# Tuning a minibinder against a Parcubacteria serine hydrolase

The starting design is an 82-residue minibinder that rests two helices against a largely loop-built surface of its target, a serine hydrolase family protein from the Parcubacteria group.

Target sequence: MNKSKNISIIILHGWGGSSKTDWIPWLKKELEKDGFEVFAPDLPRTLAPRYKEWMSAIEETLKLVSSENKIYFVGHSLGGAAILHFLGNLSRSDLSAKKIGPLISGALLIASPIKLLDVVKLNDFSRREFRWDEIQKYCPNFSLLYSKDDPLVSPKKHAVPIKKYLSQSRVQLQIVNGYEHFIMKKCPVILKSAKELLNNVLMFGK

Starting binder: MERRPGESDKEFAVRKVKEFAISSLDELQAKIDAAAASGKDESYGRRLVYAYMKVFQQLSDALDEGEVPESVGKVSEVVASL

The two are predicted to dock like this:
Amino acid sequence: MNKSKNISIIILHGWGGSSKTDWIPWLKKELEKDGFEVFAPDLPRTLAPRYKEWMSAIEETLKLVSSENKIYFVGHSLGGAAILHFLGNLSRSDLSAKKIGPLISGALLIASPIKLLDVVKLNDFSRREFRWDEIQKYCPNFSLLYSKDDPLVSPKKHAVPIKKYLSQSRVQLQIVNGYEHFIMKKCPVILKSAKELLNNVLMFGK
Amino acid sequence: MERRPGESDKEFAVRKVKEFAISSLDELQAKIDAAAASGKDESYGRRLVYAYMKVFQQLSDALDEGEVPESVGKVSEVVASL
């Protein structure tokens, strides 16, 4: 039986992924061993993601979160961009802003882009602006994990700007090498980053 | 593919990349389905997705640098070269 820590973690896959791809099932299992409640939803139409459908899927997942649990997000690639958009538009739902907003405690973004190929049929995220001020309003802690050799999402083009735009939040940026786009089955550096994020919130949450 | 009336070189290059990306989705889906039917695990399908993403990103970077692709071959040929 898993011991509750009053923390819920939501892990979002990226383009062409699922709850079963890459390190996601491994990370979910490791965090559950530590007593966390973990959700890894399957987001719809992964080869042609639609913004409204992904936002709705995040909202449906949040309905399953244990009441009053602190909420952490973990996003891989487009999944991290989806987290940022969700946070930036949270105020557009009064119920979610009041019930969920105060519980959001941190987000780990792994190889997440802020510039996407502008092809509507591949995704409709590319022309949407991030609402950085709103994002910071709802999420006080970010961990950014990027790899220098990522051929899709370079830290200079994506991670450095994210850290700059989130200047009102606590942001830890870690740039590693040799992980490419983080598609391996197990990734201890991700688990370490997640645990460090969780520990920081406990410290600051007093 | 033919340039449209009034379409600039840059606009045409962008449209070529977008049409290539769109046409590649059916091919990618078919390869994923074939891999699953042959008993390959989800890791194989994920590597196919990653290969297609790399091609799309390379083309996007070329457009951002102002380079116009002369021709965009089938994704399978480009993926095999990666």
């Amino acid at each position: 039986m898993n011991k509750s820590k009053n923390i819920s973690i939501i892990i979002l896959h990226g383009w062409g992924g699922s709850s079963k791809t890459d390190w996601i099932p491994w990370l979910k299992k490791e965090l559950e061993k530590d007593g966390f409640e973990v959700f890894a939803p399957d987001l719809p139409r992964t080869l042609a993601p639609r913004y409204k459908e992904w936002m709705s899927a995040i909202e449906e997942t949040l309905k399953l979160v244990s009441s009053e649990n602190k909420i952490y997000f973990v996003g891989h690639s487009l999944g991290g961009a989806a987290i940022l958009h969700f946070l930036g538009n949270l105020s557009r739902s009064d119920l979610s802003a009041k019930k969920i907003g105060p519980l959001i405690s941190g987000a780990l973004l792994i190889a997440s882009p802020i510039k996407l190929l502008d092809v509507v049929k591949l995704n409709d995220f590319s022309r949407r602006e991030f609402r950085w001020d709103e994002i910071q309003k709802y999420c006080p802690n970010f961990s950014l994990l990027y790899s220098k050799d990522d051929p899709l999402v370079s830290p200079k083009k994506h991670a450095v700007p994210i850290k700059k735009y989130l200047s009102q939040s606590r942001v830890q940026l870690q740039i590693v090498n040799g992980y490419e786009h983080f598609i391996m089955k197990k990734c201890p550096v991700i688990l370490k980053s997640a645990k460090e994020l969780l520990n920081n919130v406990l410290m600051f949450g007093k | 593919m033919e340039r449209r009336p009034g379409e600039s070189d840059k606009e045409f290059a962008v449209r070529k990349v977008k049409e290539f990306a769109i046409s590649s989705l059916d091919e990618l889906q078919a390869k994923i389905d074939a891999a699953a039917a042959s008993g390959k695990d989800e890791s194989y399908g994920r590597r196919l997705v990653y290969a297609y993403m790399k091609v799309f990103q390379q083309l996007s970077d070329a457009l951002d640098e102002g380079e116009v692709p002369e021709s965009v071959g089938k994704v399978s040929e480009v993926v095999a070269s990666l």

All structures and outcomes here are computed, and none has been measured in a laboratory.

From the binder's first helix, K18 touches target V119, while L25, L28 and Q29 cover target W15, L47 and L122. On its second helix, R46 forms a salt bridge with target D22, V49 and M53 meet target W15, and Y50, K54 and Q57 gather around target P151 and L152. Each mutant is compared with the baseline, the best design so far.

## 1. Y50L

With Y50L, predicted binding deteriorates. The binder's tyrosine lies against target P151, L152, H181 and I183 and hydrogen-bonds to E180. Leucine, shorter and without a hydroxyl, reaches only H181 and I183, which probably explains the loss.

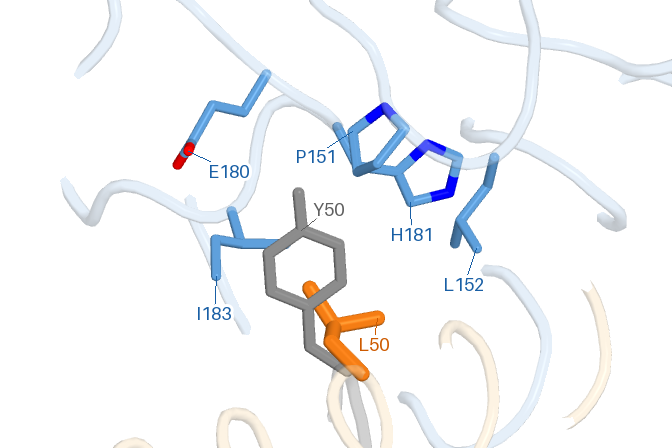
Y50L beside target P151, L152, E180, H181 and I183, with the old side chain gray, the new one orange and target residues blue. Throughout, dashed lines are the polar contacts of just the one model drawn; a bond that most other predictions lack is treated as absent in the text.

## 2. D26K

D26K in the first helix is predicted to disfavor binding. Neither side chain holds a steady contact, yet the binder shifts: its K18 and L25 let go of target V119, W15 and L122, while its Y52 finds target W15 and its R46 adds target G16 and T21. The cost seems indirect.

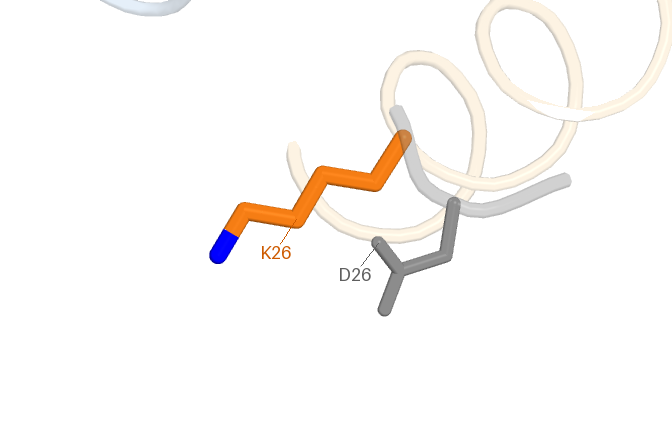
D26K, with the old binder laid onto the new pose and no target residue near enough to draw.

## 3. R46A/V49H/M53W

Should R46A/V49H/M53W be made, recognition is expected to deteriorate sharply, with no reliable bound arrangement. Alanine cannot keep the salt bridge to target D22, and bulkier rings replace the side chains fitted against target W15. Lost polar bonding and crowding are both plausible causes.

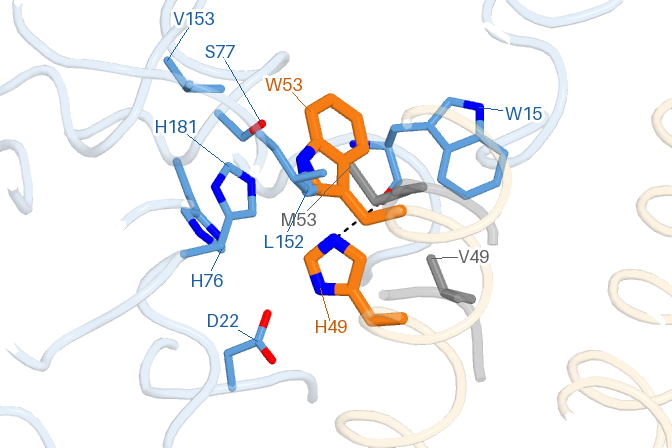
M53W and V49H with target W15, D22, H76, S77, L152, V153 and H181.

## 4. D26K/F56N/Q57R

For D26K/F56N/Q57R, predicted binding is up, and this mutant becomes the baseline. Binder F56 lay against target L122; N56 instead hydrogen-bonds to the backbone of target L117. Binder R57 keeps glutamine's contact with target L152, adds S154 and hydrogen-bonds to the backbone of D150. The pose shifts, and binder K26 touches target V120.

Loops often leave backbone groups free for such polar partners. Since D26K alone does worse, the replacements at 56 and 57 probably supply the benefit, though their shares cannot be separated.

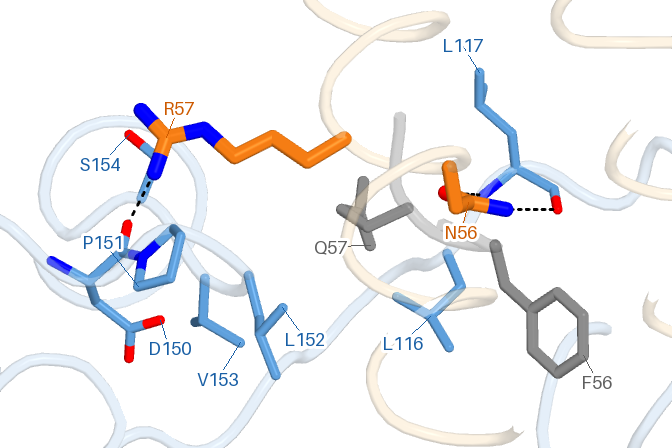
Q57R and F56N with target L116, L117 and D150 through S154.

## 5. Y50L/N56F/R57Q

The Y50L/N56F/R57Q mutant shows far poorer predicted binding and no dependable pose. It removes the side chains bonded to the target backbone at L117 and D150, and repeats a replacement that was unfavorable alone. The losses may compound.

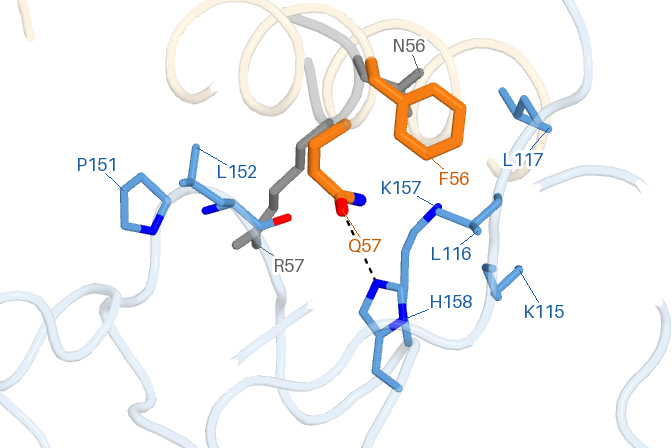
R57Q and N56F with target K115, L116, L117, P151, L152, K157 and H158.

## 6. G45S/Y52V/R57K

The computed call for G45S/Y52V/R57K is a loss. Binder S45 sits more firmly on target L47 than glycine does, but V52 keeps only target W15 and L122, losing V120. Binder K57 stays against target L152 and S154 and adds P151, yet lacks arginine's bond to the D150 backbone. Either loss could be responsible.

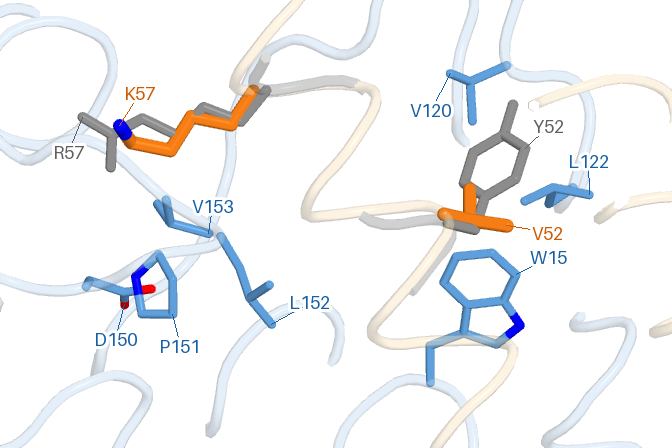
R57K and Y52V with target W15, V120, L122 and D150 through V153.

## 7. D61E

With D61E, predicted binding stays about level, and the baseline stands. The binder's aspartate forms a salt bridge with target K157, which the longer glutamate only grazes. That bridge appears dispensable.

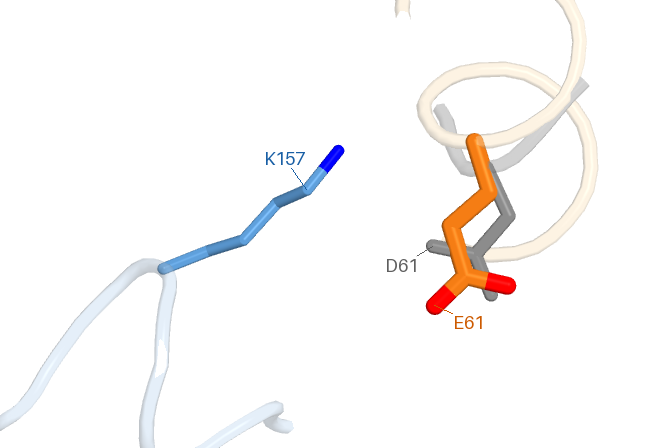
D61E beside target K157.

## 8. G45A

G45A in the second helix has a roughly neutral influence on predicted binding and is not kept. The added methyl turns a glancing contact with target L47 into a steadier one, apparently too little to matter.

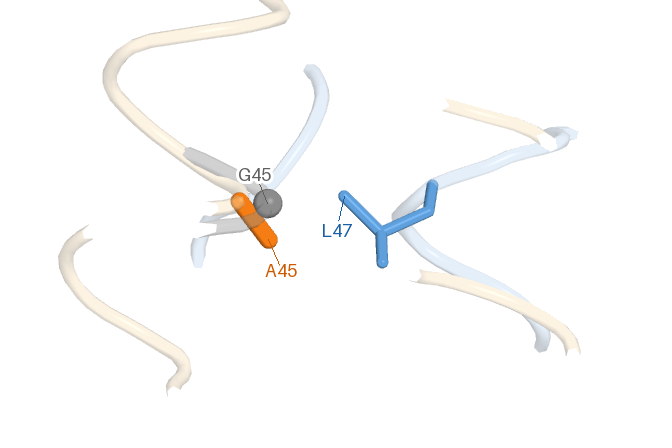
G45A beside target L47.

## 9. I32N/R46L/D61G

If I32N/R46L/D61G is made, recognition is expected to fall steeply, leaving no trustworthy pose. Leucine cannot replace binder R46's bonds to target D22 and the G16 backbone. Asparagine puts a polar group near hydrophobic target W15 and L47, while glycine drops the bridge to target K157 and may loosen the helix. No single replacement can be blamed.

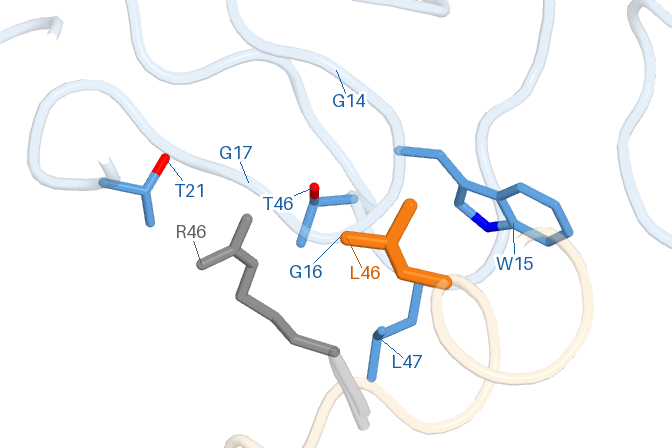
R46L, laid onto the earlier pose, with target G14 through G17, T21, T46 and L47.

## 10. I32V

For I32V, predicted binding is down. The binder's isoleucine brushes target W15 and L47, whereas valine brushes only L47. Such light contacts hardly explain the result, although the missing carbon may also matter within the binder.

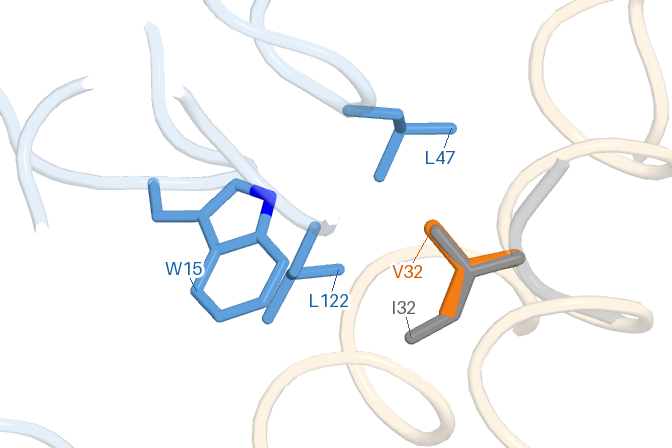
I32V with target W15, L47 and L122.

## 11. L25V

The L25V mutant shows poorer predicted binding. Valine keeps leucine's contact with target V119 and adds V120, but binder Y52 loses V120 and binder S60 loses target L117 and K157. A local gain seems to unsettle the second helix.

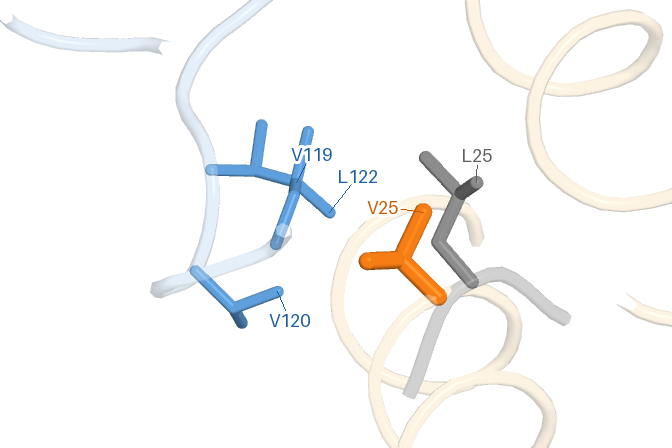
L25V with target V119, V120 and L122.

## 12. K54Y

The computed call for K54Y is a gain, making this the new baseline. The binder's lysine touches target L152, while tyrosine covers P151 too. Aromatic rings stack well on proline, which may outweigh the hydrogen bond lost between binder S60 and target K157.

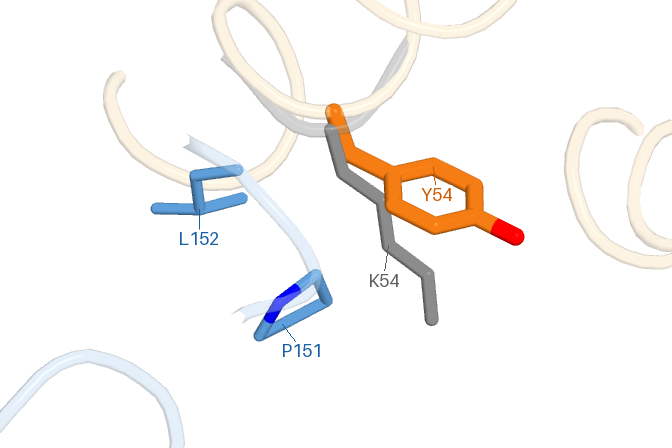
K54Y beside target P151 and L152.

## 13. V14Q

With V14Q, predicted binding deteriorates. Neither side chain steadily touches the target, and binder Q29 and S60 even gain hydrogen bonds, to the target's L122 backbone and K157 respectively. The contacts leave this result unexplained.

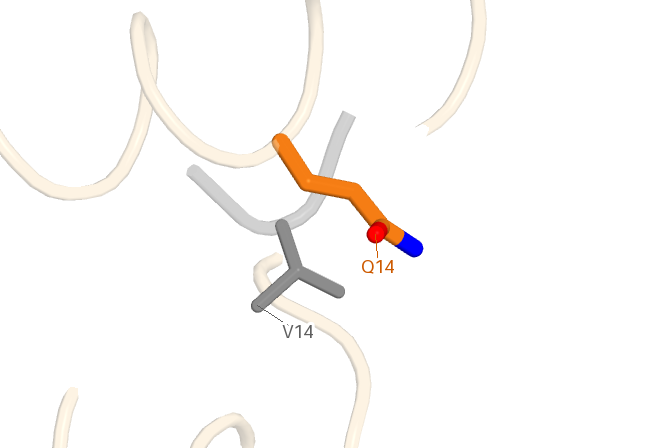
V14Q, with no target residue near enough to draw.

## 14. R46Y

R46Y has little influence on predicted binding and is not carried forward. The binder's arginine bonds to target D22 and the G16 backbone and touches T21. Tyrosine lies along target G16 and G17 and hydrogen-bonds to D22. A long side chain with a donor at its tip seems sufficient, even without a charge.

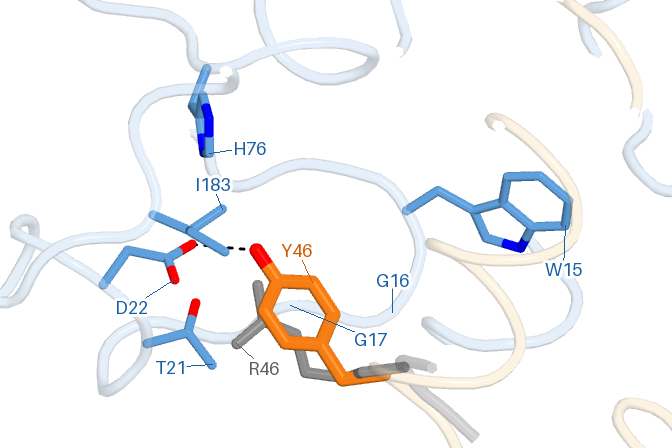
R46Y with target W15, G16, G17, T21, D22, H76 and I183.

## 15. M53P

Should M53P be made, recognition is expected to deteriorate. The binder's methionine spans target W15 and L152, but proline reaches only L152. Binder Y52 also loses target V120, and binder L59 and S60 lose target L117, consistent with proline distorting the helix.

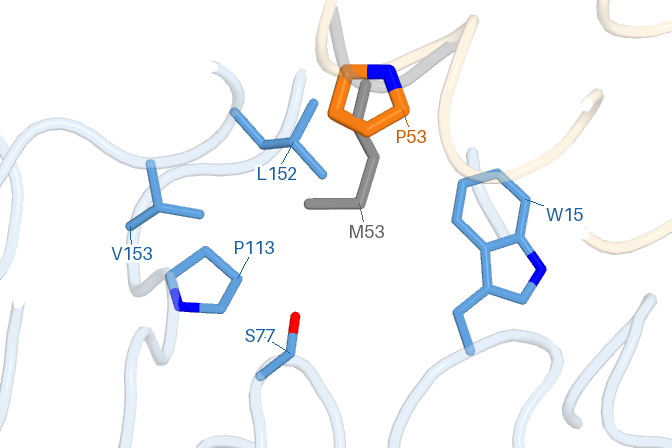
M53P with target W15, S77, P113, L152 and V153.

## 16. A21F

For A21F, predicted binding is up, and the replacement is kept. Neither side chain makes steady target contact, and binder Y54 slips off target L152. The ring might brace the binder's own fold, but the interface offers no explanation.

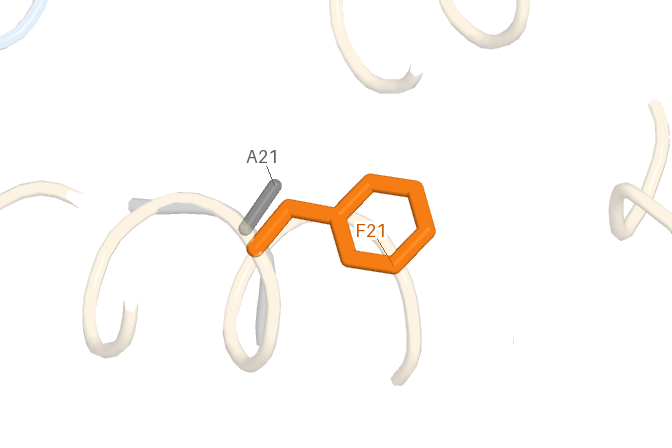
A21F, with no target residue near enough to draw.

## The resulting design

The best design overall carries A21F/D26K/K54Y/F56N/Q57R. Its interface is confidently modelled, and its predicted binding is far better than the starting design's.

Final binder: MERRPGESDKEFAVRKVKEFFISSLKELQAKIDAAAASGKDESYGRRLVYAYMYVNRQLSDALDEGEVPESVGKVSEVVASL

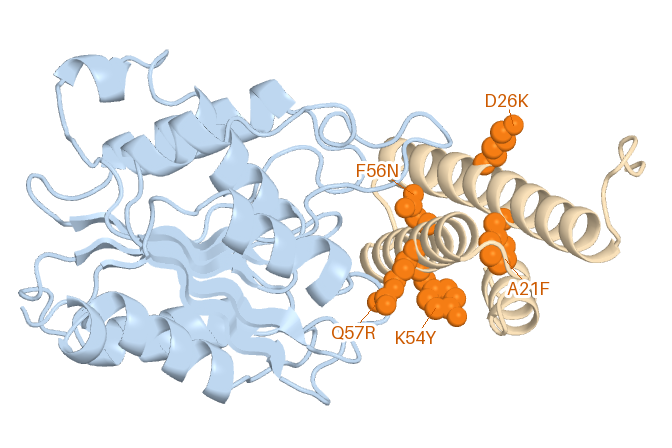
The final complex, with the target pale blue, the binder pale orange and side chains that differ from the start as orange spheres.

## What this target wants

The predictions favor an intact second helix with a hydrophobic center and polar flanks. Binder V49, Y52 and M53 cover target W15, Y50 meets target L152, H181 and I183, and Y54 rests on target P151. Large aromatics suit binder positions 50 and 54, and flexible methionine suits 53.

On the flanks, the predictions favor a long hydrogen-bond donor at binder position 46, arginine or tyrosine, facing target D22. They also favor binder N56 and R57 as a pair, bonded to the target backbone at L117 and D150. Binder S60, D61 and D64 meet target K157, although the D61 bridge appears optional.

In the first helix, leucine at 25 and isoleucine at 32 are preferred to valine, against target V119 and L47 respectively. Away from the interface, phenylalanine at 21 and valine at 14 are favored for unclear reasons. The predictions argue against proline at 53, shrinking Y50, and combinations that strip the polar tip from position 46 or undo the pair at 56 and 57.